User: The target is a nucleoside 2-deoxyribosyltransferase from the Parcubacteria group, or possibly one domain of it: MTYDYFVASRFRNKDFILPFVKQLREKGKTVYCFLETEPSQQYVGGLDADAEESMKQFEAITDYRNDPRVREIFETDMTALHASDTLVLLLPAGRSSHVEAGVAYGLDKKLVLVGEQKETESLYLIFNEVYNTADEFFNSI

The starting binder is a nanobody: QVQLQESGGGLVQAGGSLRLSCAVSGITISDVPMYWYRQAPGKQRELVAIIVKDGTAYYADSAKGRFTISRDNTKNTVYLQMDNLKPEDTAVYYCNALLEGEHYWGQGTQVTVSS

This is the structural model for those sequences.
């Protein structure tokens, strides 16, 4: 396995994601982060402060099943997920990251939830460990 | 340890054909997605074609109907057949392997299409 952690969240949560990833790496962990990949940078705005226009353009792709950009993003994320030990879902998170968590569960990966859970969701029982804050998570590792 | 070596580029007249090859070592090409990209002078690198594990191919609009990505698993080699070439196809063409969320690049091969 190539990555200790696969970080799943949403693009609008990048101010939380990036320090979280940095802290994992400072603890000697290998981390996959969707914001840092070449296709994310090229097609969705990745690390850009204002990714909203790029995200809107990406979301407007109608024939997504045959679009090679969509395929590239999908393959990059999925191959990394298969090569990862633990998925960490950082709340607030979106549909794509919840799909990734479901795939990780089906692959028998370890799943960690970080962030405040405001409403009951039965499928959140897929998470082996739940932490209200990043600090609580980092104290456990 | 993953190495990709492109070949088959050169000078060709508009309307002609070329076949690019990418010899791969350090991985088995049928286990990973394989890509062709190109970069023209002063332009961003752009995706041309993908072949995924099950052999399904996907193409950029600029390549559809003219280019074909394929592979020979016994030679561990990926190909790009380029037909009906146009001057705007002039670029450095790069082979790429996707392994575990990371893209590995070859050094590229120059394709020049003259009018």
């Amino acid at each position: 396995m190539t990555y200790d952690y696969f970080v799943a969240s949403r693009f609008r949560n990048k101010d939380f994601i990036l320090p979280f990833v940095k802290q994992l790496r400072e603890k000697g962990k290998t981390v996959y982060c969707f914001l840092e990949t070449e296709p994310s940078q090229q097609y969705v705005g990745g690390l850009d402060a204002d990714a909203e226009e790029s995200m809107k353009q990406f979301e407007a792709i109608t024939d997504y099943r045959n679009d090679p950009r969509v395929r590239e993003i999908f393959e990059t994320d999925m191959t990394a997920l298969h090569a990862s030990d633990t998925l960490v879902l950082l709340l607030p998170a979106g549909r794509s990251s919840h799909v990734e968590a479901g795939v990780a569960y089906g692959l028998d990966k370890k799943l960690v939830l970080v962030g405040e859970q405001k409403e009951t969701e039965s499928l959140y029982l897929i998470f082996n460990e739940v932490y209200n804050t990043a600090d609580e998570f980092f104290n456990s590792i | 340890q993953v190495q990709l070596q492109e070949s088959g580029g050169g000078l060709v007249q508009a309307g002609g054909s070329l076949r690019l090859s990418c010899a791969v070592s350090g991985i088995t090409i049928s286990d990973v997605p394989m890509y062709w990209y190109r970069q023209a002078p002063g332009k961003q690198r752009e995706l041309v074609a993908i072949i995924v594990k099950d052999g399904t191919a996907y193409y950029a609009d600029s390549a559809k109907g003219r280019f074909t990505i394929s592979r020979d698993n016994t030679k561990n080699t990926v190909y790009l057949q380029m037909d009906n070439l146009k001057p705007e196809d002039t670029a450095v063409y790069y082979c790429n392997a996707l392994l575990e969320g990371e893209h590995y690049w070859g050094q590229g091969t120059q394709v020049t299409v003259s009018s």

Where do they meet?

Advisor: The site is mainly helical, including target E38, Q42, P68, R71, E72, E75, T76, T79 and A83, with loop residues such as T2, Y3 and N66. The binder's CDR1 lies against target E72 and E75, its CDR2 around P68 and R71, and its CDR3 stretches from E72 to T2 and Y3. Framework residues also take part. Numbering is sequential along each chain and follows no antibody scheme. Every structure and outcome here is a computed prediction, not an assay result.

User: The first candidate combines P33Y in CDR1 with Y58W in CDR2. How does it fare?

Advisor: Predicted affinity is far lower than at the start. Binder P33 originally rests against target E75, while binder Y58 touches target N66 and P68 and hydrogen-bonds to R71. The candidate has no reliable pose. Both replacements are bulkier and tryptophan lacks the hydroxyl, but neither can be blamed alone.

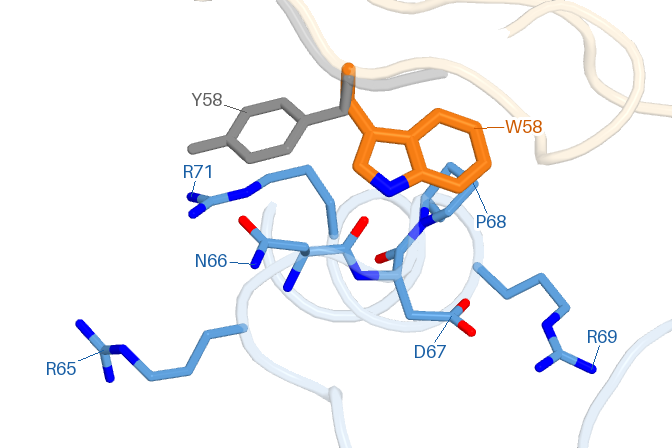
Y58W overlaid on the earlier pose near target N66, P68 and R71, with the old side chain gray, the new one orange and target residues blue. Each close-up shows one of several predicted models, with close polar atoms joined by dashes; the text counts only contacts that most of the models share.

User: What about Y59W, also in CDR2?

Advisor: The predicted effect is negative. Binder Y59 only grazes target P68, yet with tryptophan the model cannot place the binder confidently. So faint a contact does not explain the loss.

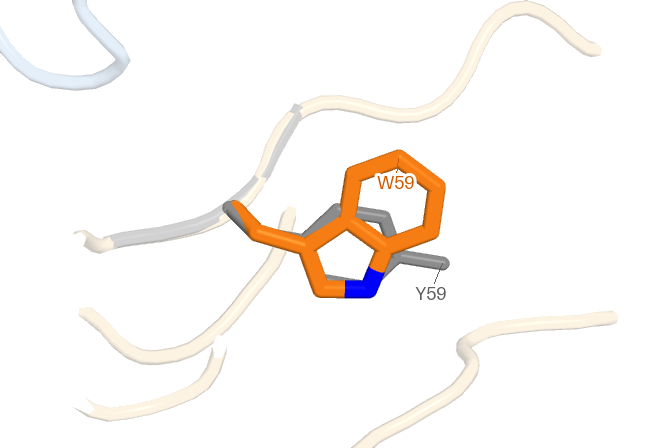
Y59W overlaid on the earlier pose, with no target residue close enough to draw.

User: And V52T in CDR2 with E100D in CDR3?

Advisor: This candidate is much less likely to bind, by the model. Binder V52 sits against target R71 and E75. Binder E100 hydrogen-bonds to target T2, touches A83 and bonds to Y3 through its backbone. No dependable pose remains. Threonine adds polarity and aspartate shortens the reach, so either seemingly conservative change could be responsible.

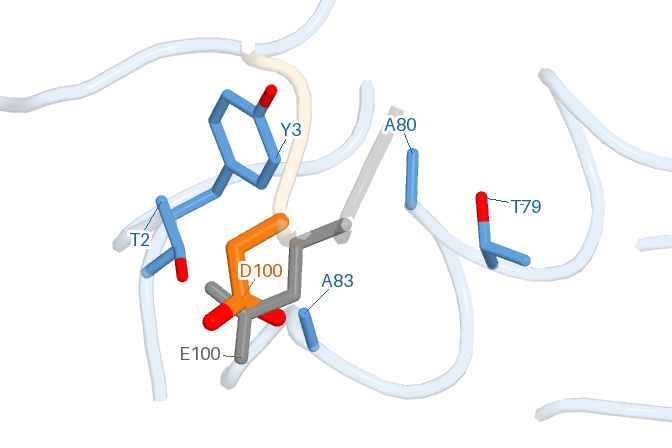
E100D overlaid on the earlier pose near target T2, Y3 and A83.

User: What happens with I50E in CDR2 plus E100W?

Advisor: Predicted affinity is much lower, and the binding position becomes uncertain. Binder I50 lies against target P68, R71 and E72, so glutamate would bring a negative charge near E72. Tryptophan at binder position 100 would replace the carboxylate that bonds to target T2. Both are plausible costs, and this pair cannot separate them.

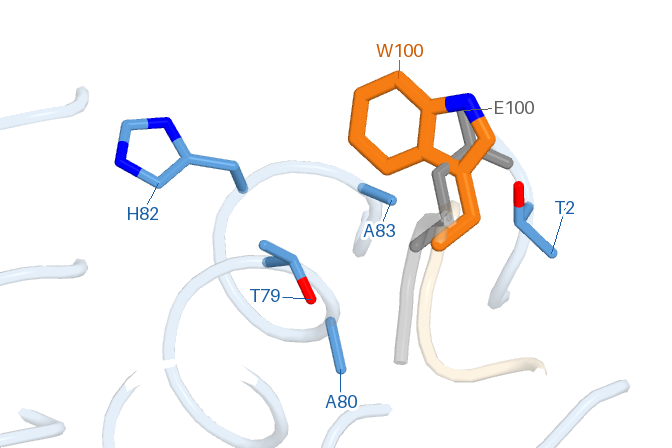
E100W overlaid on the earlier pose near target T2, T79 and A83.

User: How about I50M together with E102A in CDR3?

Advisor: The predicted effect is positive, and this becomes the current lead. Binder M50 keeps the contacts with target P68 and R71 but drops E72. Binder A102 merely brushes target Y3, where glutamate makes a hydrogen bond, so that bond appears dispensable. Flexible methionine may fit more easily, or shedding a negative charge may suit this acidic surface. Neither change can take the credit alone.

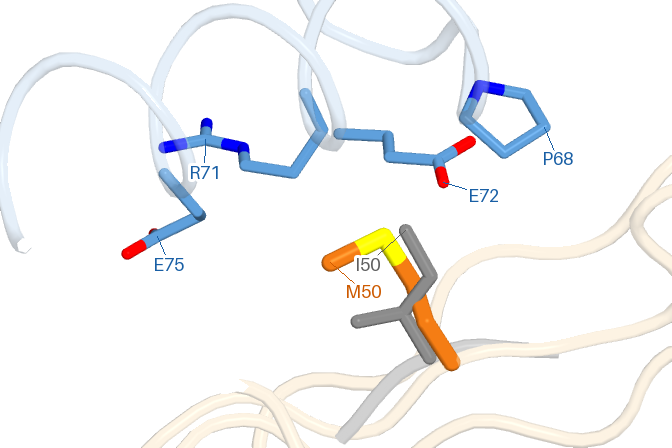
I50M beside target P68, R71, E72 and E75.

User: What does G101A in CDR3 do to that lead?

Advisor: It makes binding far less likely, by the model. Binder G101 hydrogen-bonds to target T79 through its backbone, and with alanine no trustworthy pose emerges. One added methyl may crowd that close approach, or the loop may need backbone angles that only glycine readily adopts.

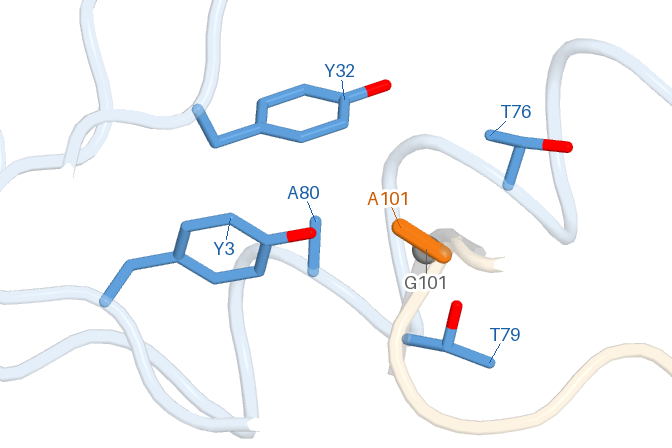
G101A near target Y3, T76, T79 and A80.

User: And Y35R in CDR1?

Advisor: Predicted affinity is far lower. Like the tyrosine, binder R35 lies against target E72, and it adds a salt bridge there. Binder M50 also gains contact with target E72, while binder Y58 loses N66 on the target. The contacts alone do not explain such a drop. Possibly, shielding a charged side chain from water costs more than the salt bridge returns.

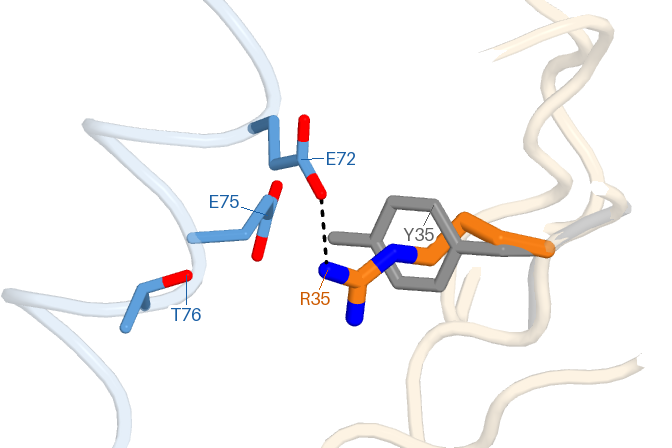
Y35R beside target E72, E75 and T76.

User: What comes of pairing Y59M with G101R?

Advisor: The predicted effect is strongly negative, with no settled pose. Binder Y59 has just a marginal contact with target P68, whereas binder G101 supplies the backbone bond to target T79. Since even alanine is poorly tolerated at 101, arginine is a reasonable suspect, though the methionine may contribute.

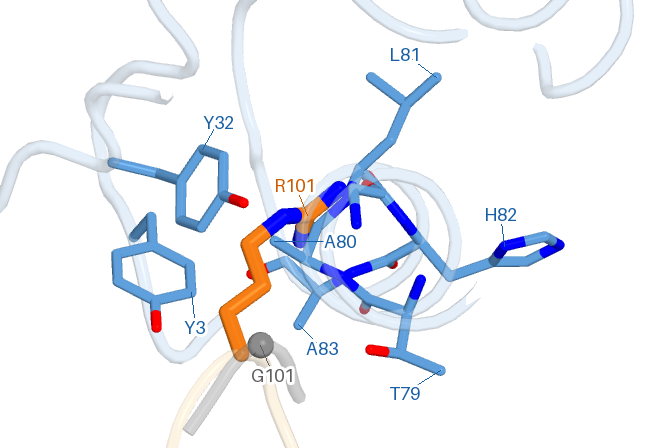
G101R overlaid on the earlier pose near target Y3, Y32, T79 and A80.

User: How does P33S fare?

Advisor: Predicted affinity is higher, so the current lead now carries P33S, I50M and E102A. Proline rests against target E75, while binder S33 hardly reaches it. Added contact is therefore not the explanation. A small residue without proline's ring may let CDR1 settle more comfortably.

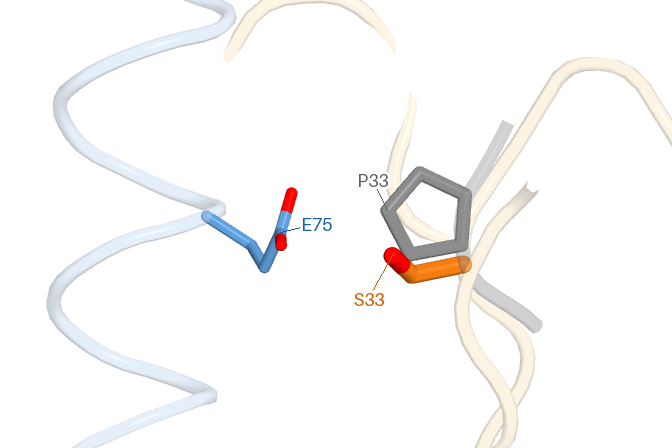
P33S beside target E75.

User: What about L98F in CDR3?

Advisor: By the model, the candidate is much less likely to bind than the current lead. Binder L98 nestles against target E75 and T76, and the phenylalanine version cannot be positioned with confidence. Both side chains are hydrophobic, which suggests that size and shape matter against this helix.

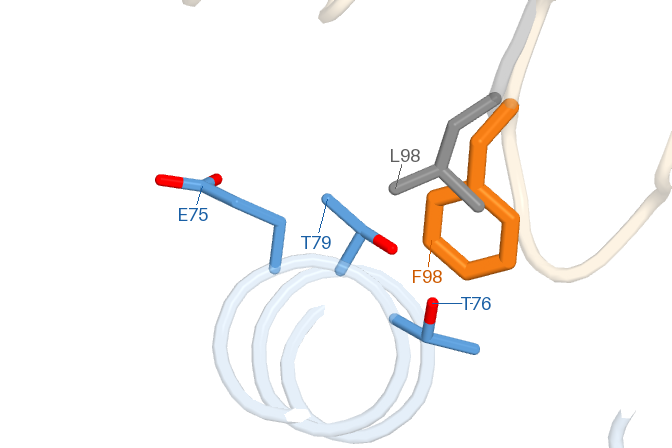
L98F overlaid on the earlier pose near target E75, T76 and T79.

User: And Y58Q with H103K in CDR3?

Advisor: Together they have a large negative predicted effect. Binder Q58 still touches target N66 and R71 and gains a hydrogen bond to the R65 backbone, but loses the P68 contact and the bond to R71. Binder K103 trades histidine's hydrogen bond to target T76 for a salt bridge with E72. Binder L47 also loses contact with target E72. The new polar links apparently fail to repay these losses, though each change's share is unknown.

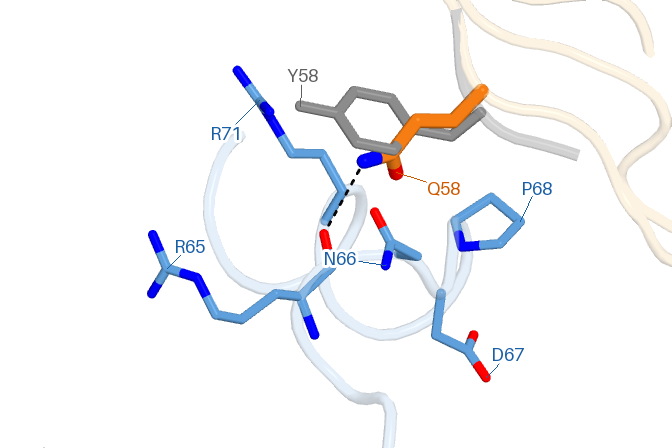
Y58Q beside target R65, N66, P68 and R71.

User: What is the result of G101W?

Advisor: Predicted affinity is again far lower. Glycine's backbone bond to target T79 gives way to an uncertain pose. With alanine, arginine and tryptophan all appearing in much poorer candidates, binder position 101 seems to tolerate no side chain.

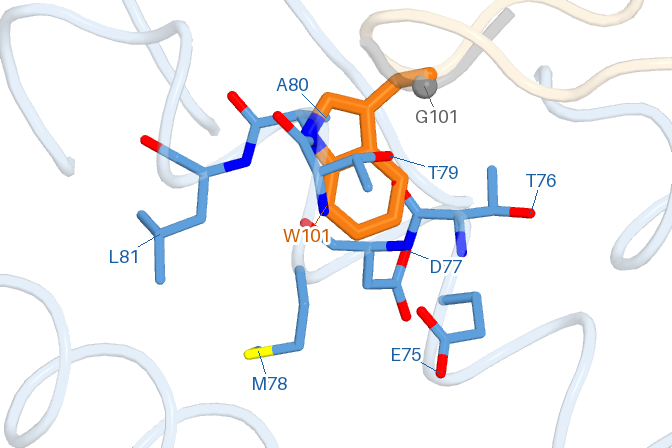
G101W overlaid on the earlier pose near target T76, T79 and A80.

User: How does M50V compare?

Advisor: Predicted affinity is essentially unchanged, and the current lead keeps methionine. In that lead, binder M50 touches target P68, R71 and E72, while valine reaches only P68. The extra contacts seem to add little, so this position appears to accept hydrophobic side chains of different lengths.

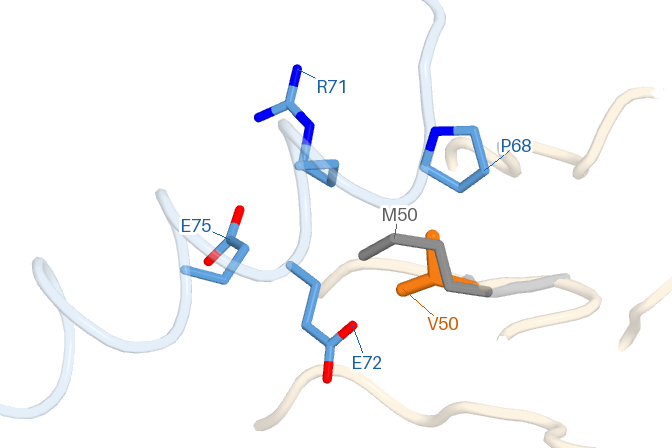
M50V beside target P68, R71, E72 and E75.

User: And L98Y?

Advisor: The model makes this candidate far less likely to bind. Leucine's fit against target E75 and T76 is replaced by no convincing arrangement. Tyrosine and phenylalanine fare alike, which points to their shared aromatic ring as the likely obstacle.

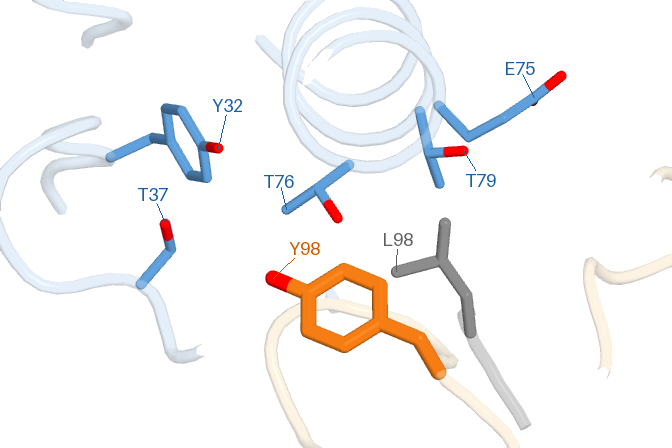
L98Y near target E75, T76 and T79.

User: What does Y59K do?

Advisor: Its predicted effect is strongly negative. Binder Y59 only skims target N66 and P68, but the lysine candidate has no reliable pose. Direct contacts offer little explanation. As tryptophan and the pair containing methionine also do poorly, this tyrosine may support the shape of CDR2.

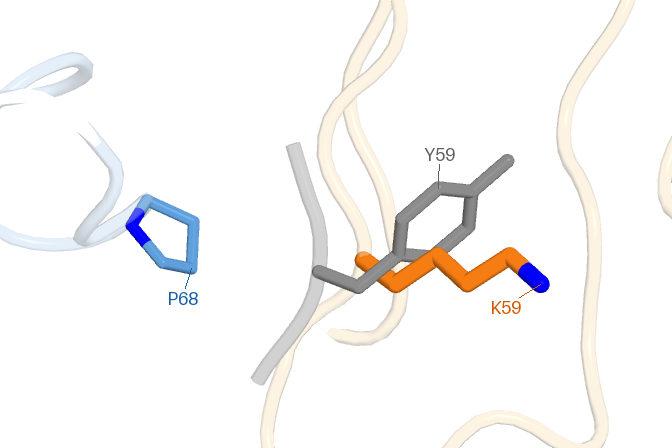
Y59K near target P68.

User: What about E100V together with H103L?

Advisor: Predicted affinity is much lower, and the model finds no firm placement. Binder E100 hydrogen-bonds to target T2 and Y3, while binder H103 touches target E72 and bonds to T76. Valine and leucine cannot make side-chain hydrogen bonds, so CDR3 may lose an anchor at either position or both.

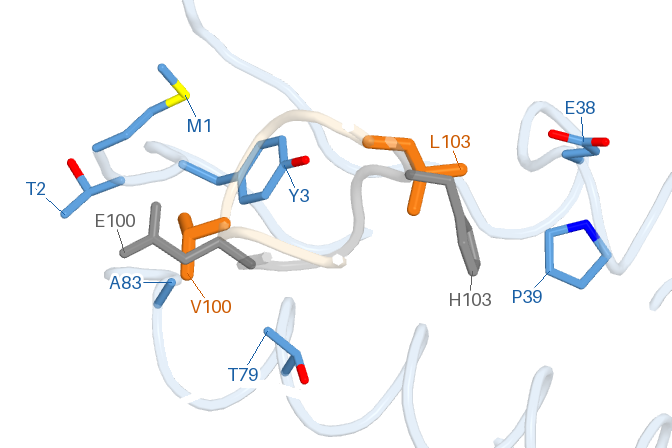
E100V and H103L near target T2, Y3, E38 and A83.

User: And S33N?

Advisor: It is less likely to bind, by the model. Binder N33 forms a hydrogen bond with target E75, which serine scarcely touches, and binder Y37 gains contact with target E72. These gains do not account for the decline. Serine outperforms both proline and asparagine, suggesting that position 33 is best kept small.

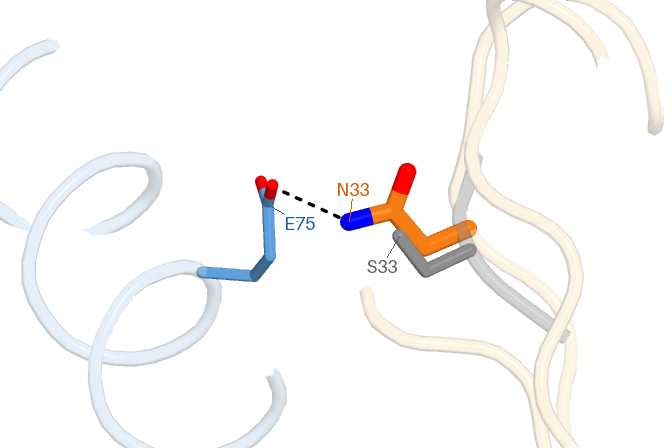
S33N beside target E75.

User: How does Y35L fare?

Advisor: Predicted affinity is far higher, making this the current lead. Binder L35 keeps the contact with target E72. Nearby, binder M50 gains target E75 and lets go of P68, while binder H103 gains target E38. A compact, uncharged side chain may let its neighbours settle closer than tyrosine or arginine allows. Leucine can also lie along the hydrocarbon part of a glutamate without pairing with its charge.

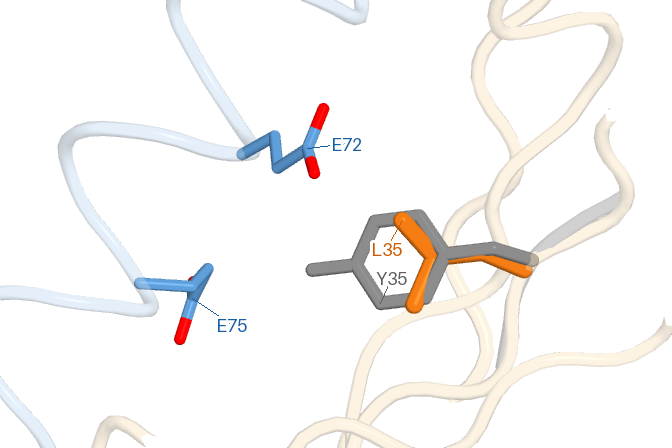
Y35L beside target E72 and E75.

User: Which design is best overall?

Advisor: The one carrying P33S, Y35L, I50M and E102A, with a confidently modelled interface and far higher predicted affinity than the start: QVQLQESGGGLVQAGGSLRLSCAVSGITISDVSMLWYRQAPGKQRELVAMIVKDGTAYYADSAKGRFTISRDNTKNTVYLQMDNLKPEDTAVYYCNALLEGAHYWGQGTQVTVSS

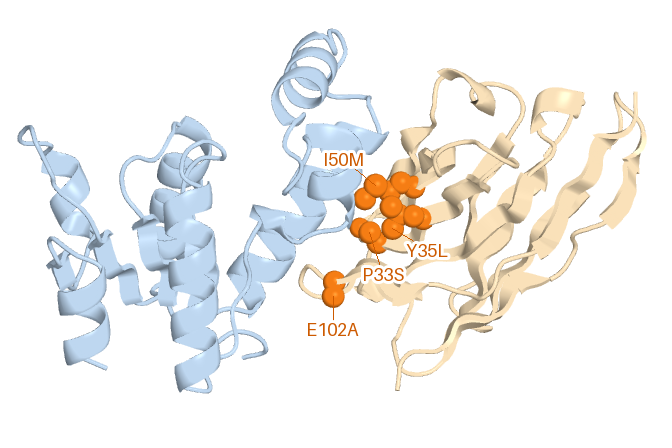
The final complex, with the target pale blue, the binder pale orange and the side chains that differ from the start as orange spheres.

User: So what does this target want from a binder?

Advisor: The predictions favor modestly sized hydrophobic side chains along the target helix bearing R71, E72, E75 and T76. On the binder, that means leucine at 35 and 98, valine at 52, and methionine at 50, where valine did about as well before Y35L. They also favor serine at 33, glycine at 101 for the backbone bond to target T79, and tyrosine at 59 despite its minimal contact.

Polar contacts surround this patch. Binder Y58 bonds to target R71, binder E100 to target T2 and Y3, and binder H103 to target E72 and T76. Keeping them looks prudent, although they, like V52, are changed only in pairs. In the framework, which is never varied, Y37 bonds to target E72, R45 engages target E38 and Q42, L47 touches target P68 and E72, and W105 meets target E38. Binder position 102 can be alanine.

The predictions argue against aromatic rings at 98, any side chain at 101, and replacing Y59. They also discourage chasing the target's glutamates with new partners: the candidates with R35, K103 or N33 each add a salt bridge or hydrogen bond, yet all have lower predicted affinity.